# Fitting a nanobody to a phosphatase domain, swap by swap

A phenylalanine sits on a strand of the target, an aromatic landmark at a site otherwise built from helices and loops. It belongs to a phosphotyrosine protein phosphatase I domain-containing protein from Hyphomicrobiales, and the binder facing it is a nanobody. All structures here are computed models, and the binding outcomes are predictions drawn from them, not measurements.

Target sequence: MTLAGRPSILFLCRDNSGLSLMAEAIAIARHGPVRAFSAAVAETAPVDLAAVESLHQAGIPADGLSSKPAELFGLTGAPRIDVVVAMVDEAHQALVRLAWNRTARVEHWTFDDVSRLGDVHGRRLAYRRLLPRLKAAVRAVADRAAGLPVAA

Starting nanobody: QVQLVESGGGLVQPGGSLRLSCAASGFTFSSSHMGWFRQDPGKEREFVAALISVPKFPAYADSVKGRFTISRDNAKNTLYLQMNNPKPEDTAVYYCARVTDFGPLFSDKNNIYWGQGTQVTVSS

Structure prediction before any mutation:
């Protein structure tokens, strides 16, 4: 398999400050045969330090990650996306507005939107608690995208 | 402090080529999103091209796709815009930009640091 043919996964959440950034970081840290990206379906927000702290505590690098609008992936030059993961209901509802995303396979996940919690302590706790489930979900979608067997 | 200095503008004939440069200082260049915008007098600045730093990829406005190429040289802290086959419609002041956090694409000017601009004129 050539690196030029690596399937690309785009993780979407509301503002790309936490959940989807964490999914991208987890997928990158696996060093698997997929390319991973993340974006916001609504207005971007600054990277949430609570999410970065959760990644660091789990030994997952977060260097250079940034929040980005999903529309970026519809522009010429952007990577072609093979799998779109809508990580929260709002992201899934927004997919109809992403006209460039007609050929990607779509996965709809049902994570709670931690970005809507107003206090940093609550978000730290929430990210920490969801991380094992998120790691498992990212592993499964990456394996499916690569054509690898998915453990039951 | 962030400083961005554009150069390389000038007069170019249609079908020719021109390369713009942007010397950057005051921030970690290699990990920053960078872009080029352009502006006609009395109009809003419009997006031309961006280079996303992580994961690394370019993005281009439809009006310049296939003709312009964005690139960077991290050792020289320099961003480039290679303009091939320019058209009279490409005449504008071109601005180098550092984007610390993308807002709504092409409309959130509060998170963008700008250079002084360099004039590009494509002769008819």
């Amino acid at each position: 398999m050539t690196l030029a043919g690596r399937p690309s996964i785009l993780f979407l959440c509301r503002d790309n400050s936490g959940l989807s950034l964490m999914a991208e970081a987890i997928a990158i840290a696996r060093h698997g045969p997929v390319r991973a990206f993340s974006a916001a379906v609504a207005e971007t927000a600054p990277v949430d330090l609570a999410a970065v702290e959760s990644l660091h505590q789990a030994g997952i690098p977060a260097d250079g990650l940034s929040s980005k609008p999903a529309e970026l992936f519809g522009l010429t030059g952007a990577p072609r996306i093979d799998v779109v993961v809508a990580m929260v209901d709002e992201a899934h509802q927004a997919l109809v507005r992403l006209a460039w995303n007609r050929t990607a396979r779509v996965e709809h996940w049902t994570f709670d939107d931690v970005s809507r919690l107003g206090d940093v302590h609550g978000r730290r706790l929430a990210y920490r608690r969801l991380l094992p489930r998120l790691k498992a979900a990212v592993r499964a979608v990456a394996d499916r995208a690569a054509g690898l067997p998915v453990a039951a | 402090q962030v400083q961005l200095v554009e150069s390389g503008g000038g007069l170019v004939q249609p079908g020719g080529s021109l390369r713009l440069s942007c010397a950057a200082s005051g921030f970690t260049f290699s990990s920053s999103h960078m872009g080029w915008f352009r502006q006609d007098p009395g109009k809003e600045r419009e997006f031309v091209a961006a280079l996303i730093s992580v994961p690394k990829f370019p993005a281009y406005a439809d009006s310049v796709k296939g003709r312009f190429t964005i690139s960077r040289d991290n050792a020289k802290n320099t961003l480039y815009l290679q303009m091939n086959n320019p058209k009279p419609e490409d005449t504008a002041v071109y601005y180098c930009a550092r984007v610390t956090d993308f807002g709504p694409l092409f409309s959130d000017k509060n998170n963008i640091y700008w250079g002084q601009g360099t004039q590009v004129t494509v002769s008819s």

Residues are numbered sequentially along each chain, not by an antibody scheme. At the start, the nanobody's CDR2 loop meets that phenylalanine, Phe37, along with target Gly64 and the stretch from Leu72 to Pro79. Framework residues lie against target Leu75 and Thr76, while CDR3 reaches target Glu43, Thr44 and the region from Ser67 to Leu72. Each candidate is made from, and compared with, the best design so far, called the parent sequence.

## 1. F57M

The swap F57M in CDR2 lowers predicted affinity. In the parent, the ring of Phe57 nestles among target Phe37, Leu72, Phe73, Ala78 and Pro79. With methionine, the model cannot place the binder reliably, so new contacts cannot be read. Methionine is hydrophobic too, but a flexible chain probably fills this space less well than a flat ring.

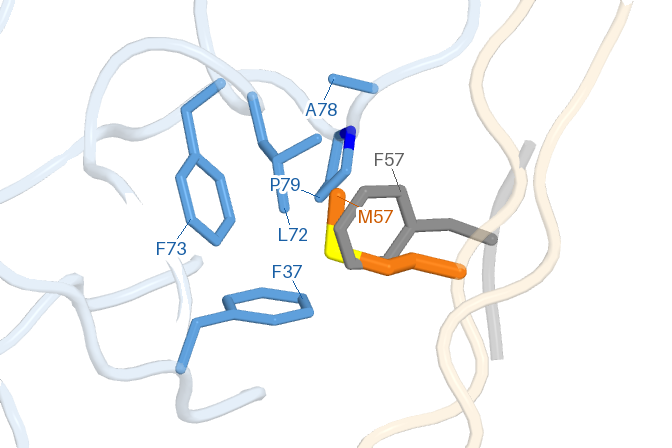
F57M, with the old side chain in gray, the new one in orange, and target Phe37, Leu72, Phe73, Ala78 and Pro79 in blue. Only one of the repeated predictions is pictured each time, with dashes for its possible hydrogen bonds; the text follows the consensus of the predictions, so the two can differ.

## 2. D101Y

With D101Y in CDR3, predicted binding is essentially unchanged. Asp101 hydrogen-bonds to target Ser67, whereas the tyrosine rests against target Pro46. A polar contact seems to be traded for a nonpolar one of similar worth, and the parent sequence stays.

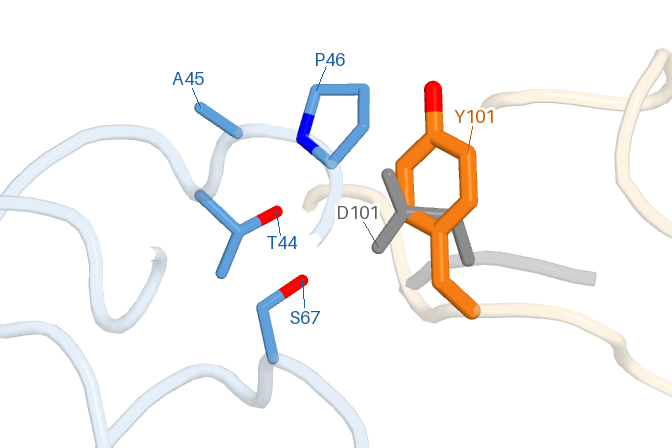
D101Y beside target Thr44, Ala45, Pro46 and Ser67.

## 3. L105M

L105M, also in CDR3, is predicted to be neutral. Leucine touches target Leu72, and methionine touches its helical neighbor Glu71 instead. Shifting this contact apparently makes little difference, and the swap is not kept.

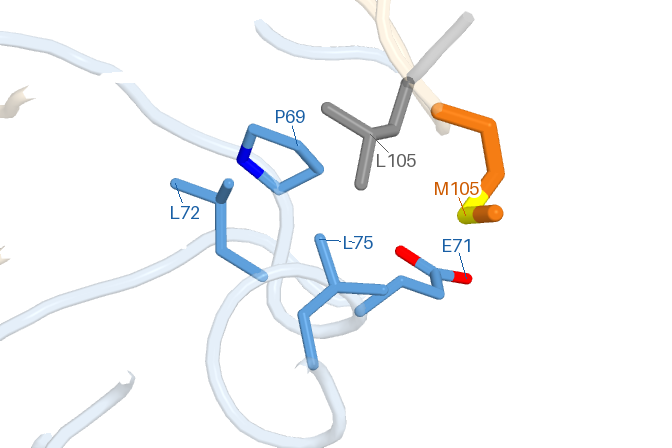
L105M near target Pro69, Glu71, Leu72 and Leu75.

## 4. I52Q and A59V

Pairing I52Q with A59V in CDR2 reduces predicted binding. The parent's Ile52 contacts target Leu72 and its Ala59 contacts target Leu75, but the candidate has no dependable modeled complex. Glutamine may be too polar for these leucines, or valine too bulky for alanine's place. The two effects cannot be separated here.

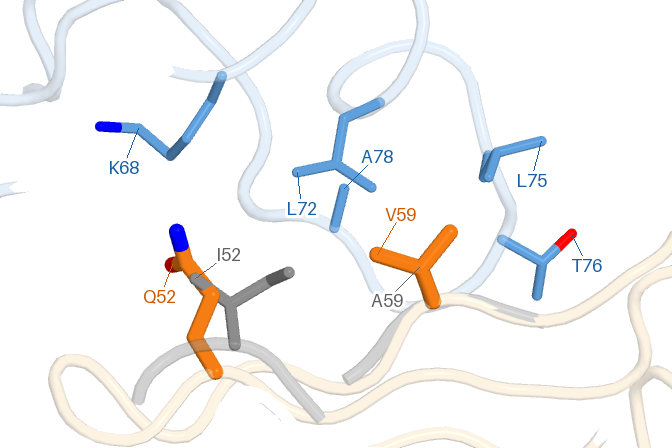
I52Q and A59V laid onto the parent's pose, with target Leu72, Leu75 and their neighbors.

## 5. V54F and F57L

Predicted affinity is lower for V54F with F57L. In the parent, CDR2's Val54 lies against target Gly64, where a phenylalanine could be crowded. Leucine at binder position 57 meanwhile removes the ring from the hydrophobic cluster. The candidate's placement is uncertain, and either swap could be responsible.

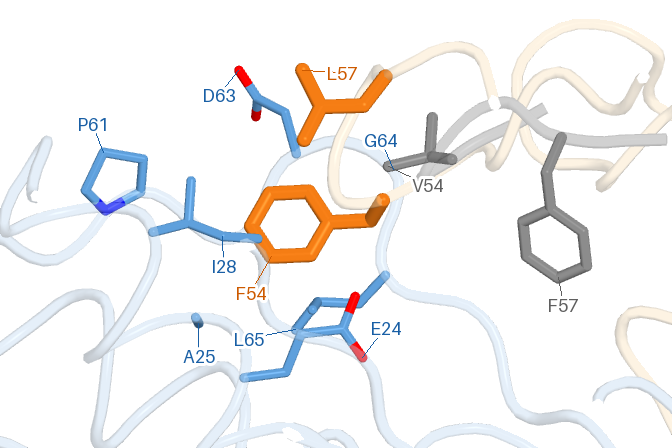
V54F and F57L, with target residues including Glu24, Ile28, Asp63 and Gly64.

## 6. P55M

P55M in CDR2 is predicted to be deleterious. Pro55 leans on target Phe37, and with methionine no clear binding arrangement emerges. Hydrophobic character alone does not appear to be enough at this position.

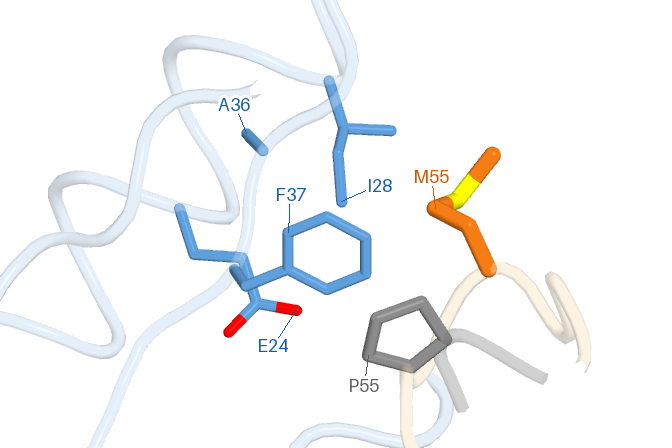
P55M beside target Glu24, Ile28, Ala36 and Phe37.

## 7. F57V and L105I

The candidate carrying F57V and L105I is less likely to bind, by the model. Its contacts cannot be assigned, but valine is probably too short to span the space between target Phe37 and Pro79 as Phe57 does. Binder position 105, next to target Leu72, has already tolerated methionine, so suspicion falls on F57V, although isoleucine is not tested alone.

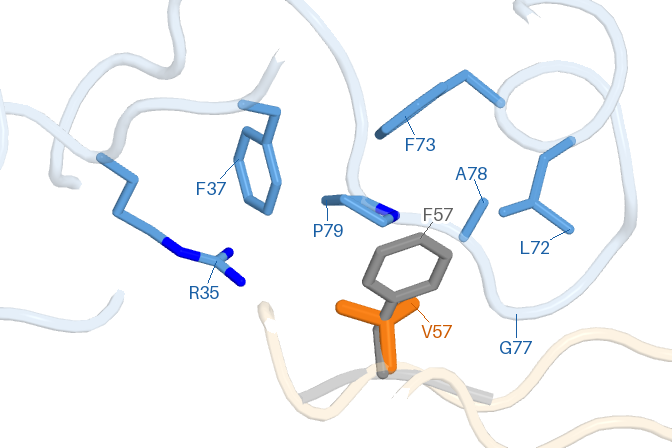
F57V laid onto the parent's pose, among target Phe37, Leu72, Phe73 and Pro79.

## 8. P55S and D101M

Together, P55S and D101M lower predicted affinity. They remove the proline ring that meets target Phe37 and the carboxylate that bonds to target Ser67. No trustworthy complex shows what replaces those contacts, and either loss could matter. The starting nanobody remains the parent sequence.

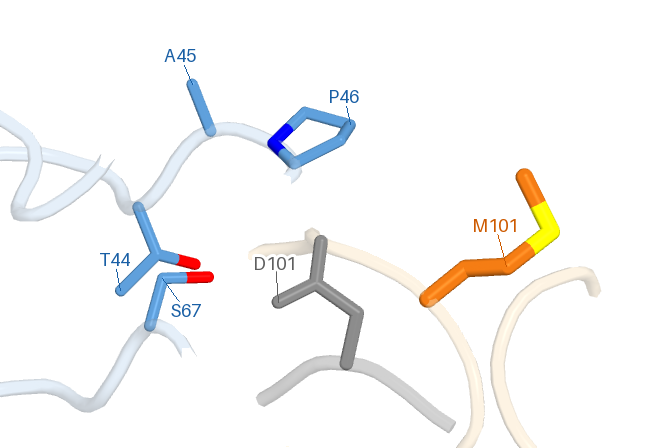
D101M laid onto the parent's pose, near target Thr44, Pro46 and Ser67.

## 9. P104G

With P104G in CDR3, predicted binding is improved. Pro104 sits against target Glu43, whereas glycine makes no lasting contact with the target. The gains appear nearby: binder Asp101 and the backbone of Gly103 both form hydrogen bonds to target Thr44. Proline restricts the backbone and glycine frees it, so the loop plausibly relaxes into a better fit. This candidate becomes the parent sequence.

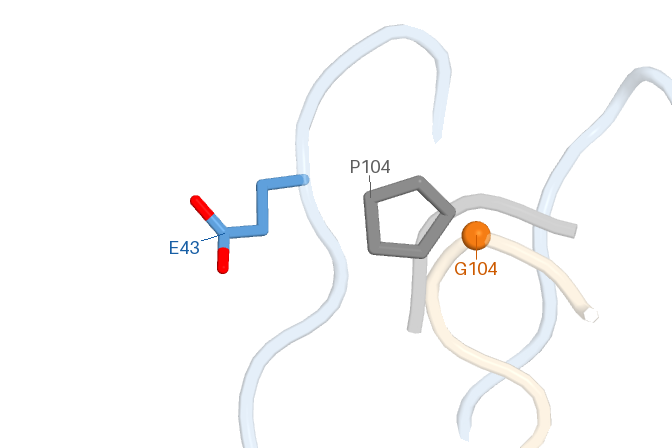
P104G next to target Glu43.

## 10. P55Q and F102L

Predicted affinity is higher for P55Q with F102L. In CDR2, Gln55 keeps the contact with target Phe37 and adds a hydrogen bond to Glu24, on a target helix. Its amide can donate to a carboxylate, which methionine cannot do and serine may be too short to manage.

In CDR3, Phe102 contacts target Lys68 and Pro69 and shares a backbone hydrogen bond with Ser67, while Leu102 retains only Lys68. Elsewhere, binder Phe106 gains contact with target Leu72, and binder Gly103 loses its bond to target Thr44. The Glu24 bond is an attractive explanation, but neither swap is isolated. Both are carried forward.

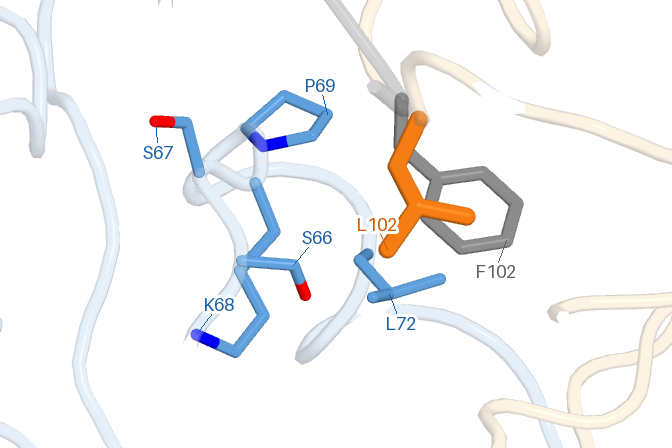
F102L alongside target Ser67, Lys68, Pro69 and Leu72.

## 11. A59G and L102I

Combining A59G with L102I sharply reduces predicted binding. Glycine removes the methyl group that meets target Leu75 and may loosen CDR2. Isoleucine branches closer to the backbone than leucine, which could disturb the fit against target Lys68. The model settles on no convincing complex, leaving the cause open.

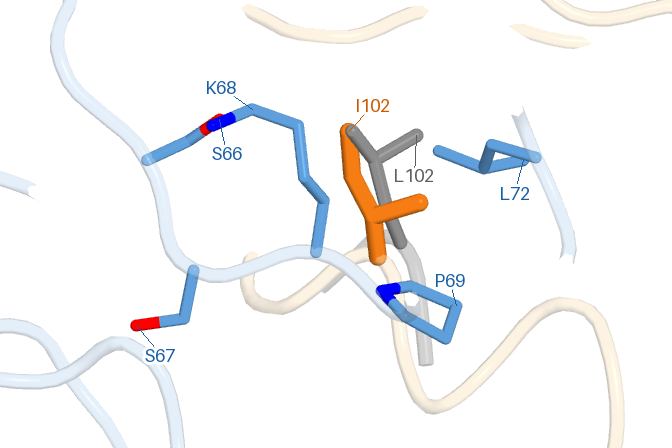
L102I alongside target Ser67, Lys68, Pro69 and Leu72.

## 12. V54T and F57S

The pair V54T and F57S is predicted to be strongly deleterious. Threonine keeps valine's shape beside target Gly64 but adds a hydroxyl, while serine puts a small polar group where Phe57 fills the hydrophobic cluster. The binder's position becomes uncertain. Losing the ring is the likelier cause, given F57M, though both swaps may contribute.

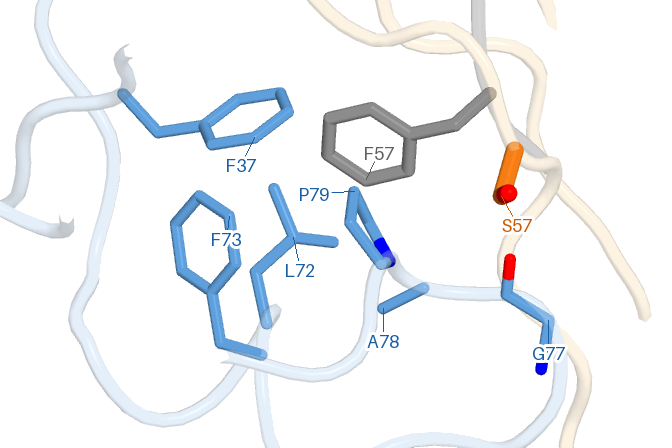
F57S laid onto the parent's pose, among target Phe37, Leu72, Phe73 and Pro79.

## 13. F106L

F106L in CDR3 gives lower predicted affinity. In the parent, Phe106 spreads across target Pro69, Glu71, Leu72 and Leu75. Leucine still reaches Glu71 and Leu75 but loses Pro69 and Leu72. The breadth of the ring seems to matter for covering this short helix and its flanks.

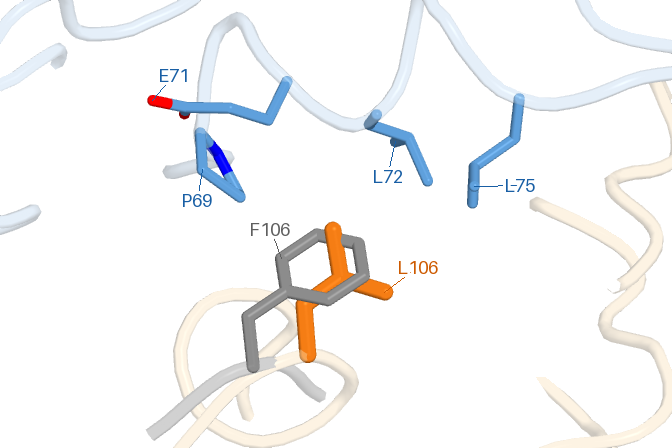
F106L facing target Pro69, Glu71, Leu72 and Leu75.

## 14. F57Y and L105T

With F57Y and L105T, the nanobody is much less likely to bind, by the model. Its Leu105 only grazes target Leu72 in the parent, whereas Phe57 is surrounded by nonpolar target side chains. Tyrosine keeps the ring, but its hydroxyl may find neither room nor a partner there. Without a reliable complex or a separate test of L105T, that remains an inference.

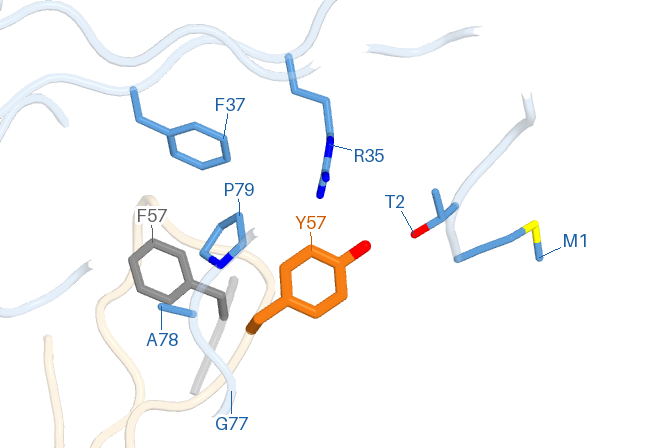
F57Y laid onto the parent's pose, with target Arg35, Phe37, Ala78 and Pro79.

## 15. G103A

G103A in CDR3 is predicted to be beneficial. Glycine and alanine both just brush target Thr44 and Pro69, so the contacts do not explain the gain. One possibility is that alanine steadies a loop that has held adjacent glycines since P104G. The swap joins the parent sequence.

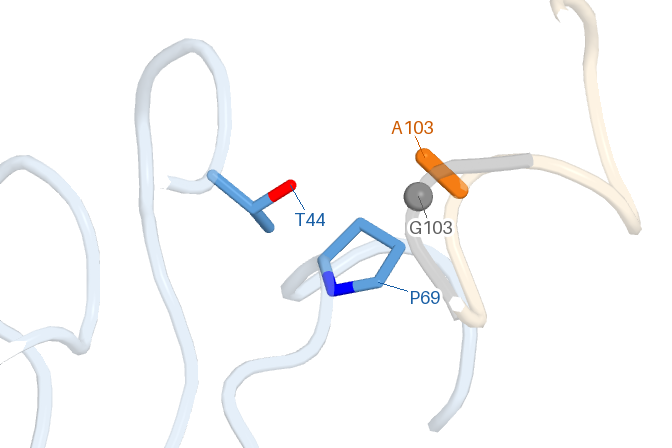
G103A near target Thr44 and Pro69.

## 16. D101L

Predicted affinity is far lower with D101L. In this parent, Asp101 makes only glancing contact with target Thr44, and the candidate cannot be placed with any certainty, so contacts do not account for the drop. Aspartate may help shape the remodeled CDR3. The neutral result for tyrosine comes from the original loop, which may have different needs.

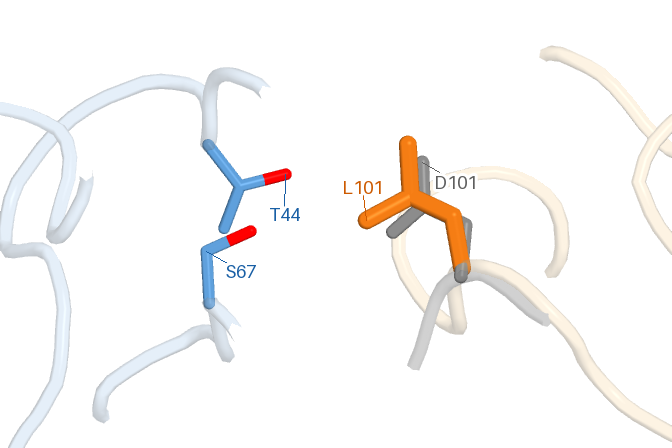
D101L laid onto the parent's pose, near target Thr44 and Ser67.

## 17. V54G

V54G in CDR2 greatly reduces predicted binding. Val54 lies against target Gly64, whose lack of a side chain lets a partner approach the backbone closely. Removing valine's side chain probably leaves a gap and makes the loop floppier, and the model finds no well-defined complex. The parent sequence stays.

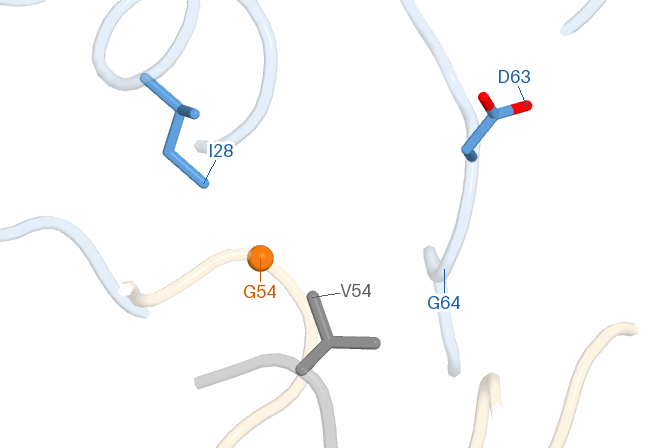
V54G beside target Ile28, Asp63 and Gly64.

## The resulting design

The best design is candidate 15, which carries P55Q, F102L, G103A and P104G. Its predicted binding is greatly improved over the start, and its interface is modeled with confidence.

Final nanobody: QVQLVESGGGLVQPGGSLRLSCAASGFTFSSSHMGWFRQDPGKEREFVAALISVQKFPAYADSVKGRFTISRDNAKNTLYLQMNNPKPEDTAVYYCARVTDLAGLFSDKNNIYWGQGTQVTVSS

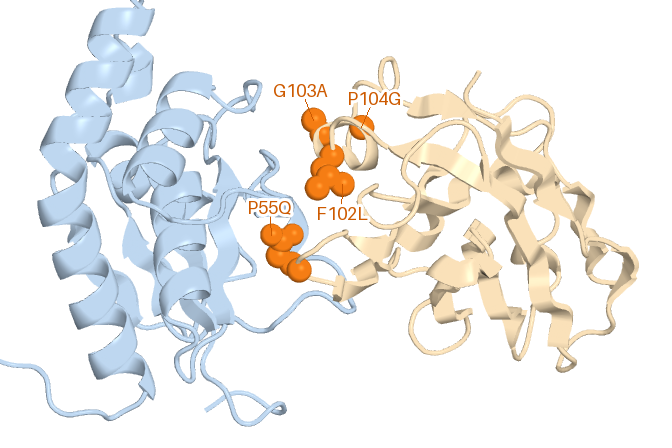
The whole final complex, with the target in pale blue, the binder in pale orange and the side chains that differ from the start as orange spheres.

## What this target wants from a binder

The predictions favor a hydrophobic core built around two binder phenylalanines. Phe57 fits among target Phe37, Leu72, Phe73, Ala78 and Pro79, and every candidate that replaces it fares worse, although only methionine is tested alone. Phe106 covers the target from Pro69 to Leu75 better than leucine does. Around them, compact nonpolar side chains fill in: binder Val54 against target Gly64, Ile52 against target Leu72, and Ala59 against target Leu75.

Polar contacts complete the modeled interface. At binder position 55, the favored design has a glutamine that touches target Phe37 and bonds to Glu24, introduced together with binder Leu102 against target Lys68. Binder His33 bonds to target Ser66, the backbone of Pro58 to target Ala78, and Asp62 and the backbone of Tyr60 to target Thr76, though no swap tests these.

In CDR3, the predictions favor small residues, Ala103 and Gly104, apparently for loop shape more than direct contact. They argue against removing either core ring, stripping Val54 to glycine, placing methionine at position 55, or putting leucine in place of Asp101 in the remodeled loop.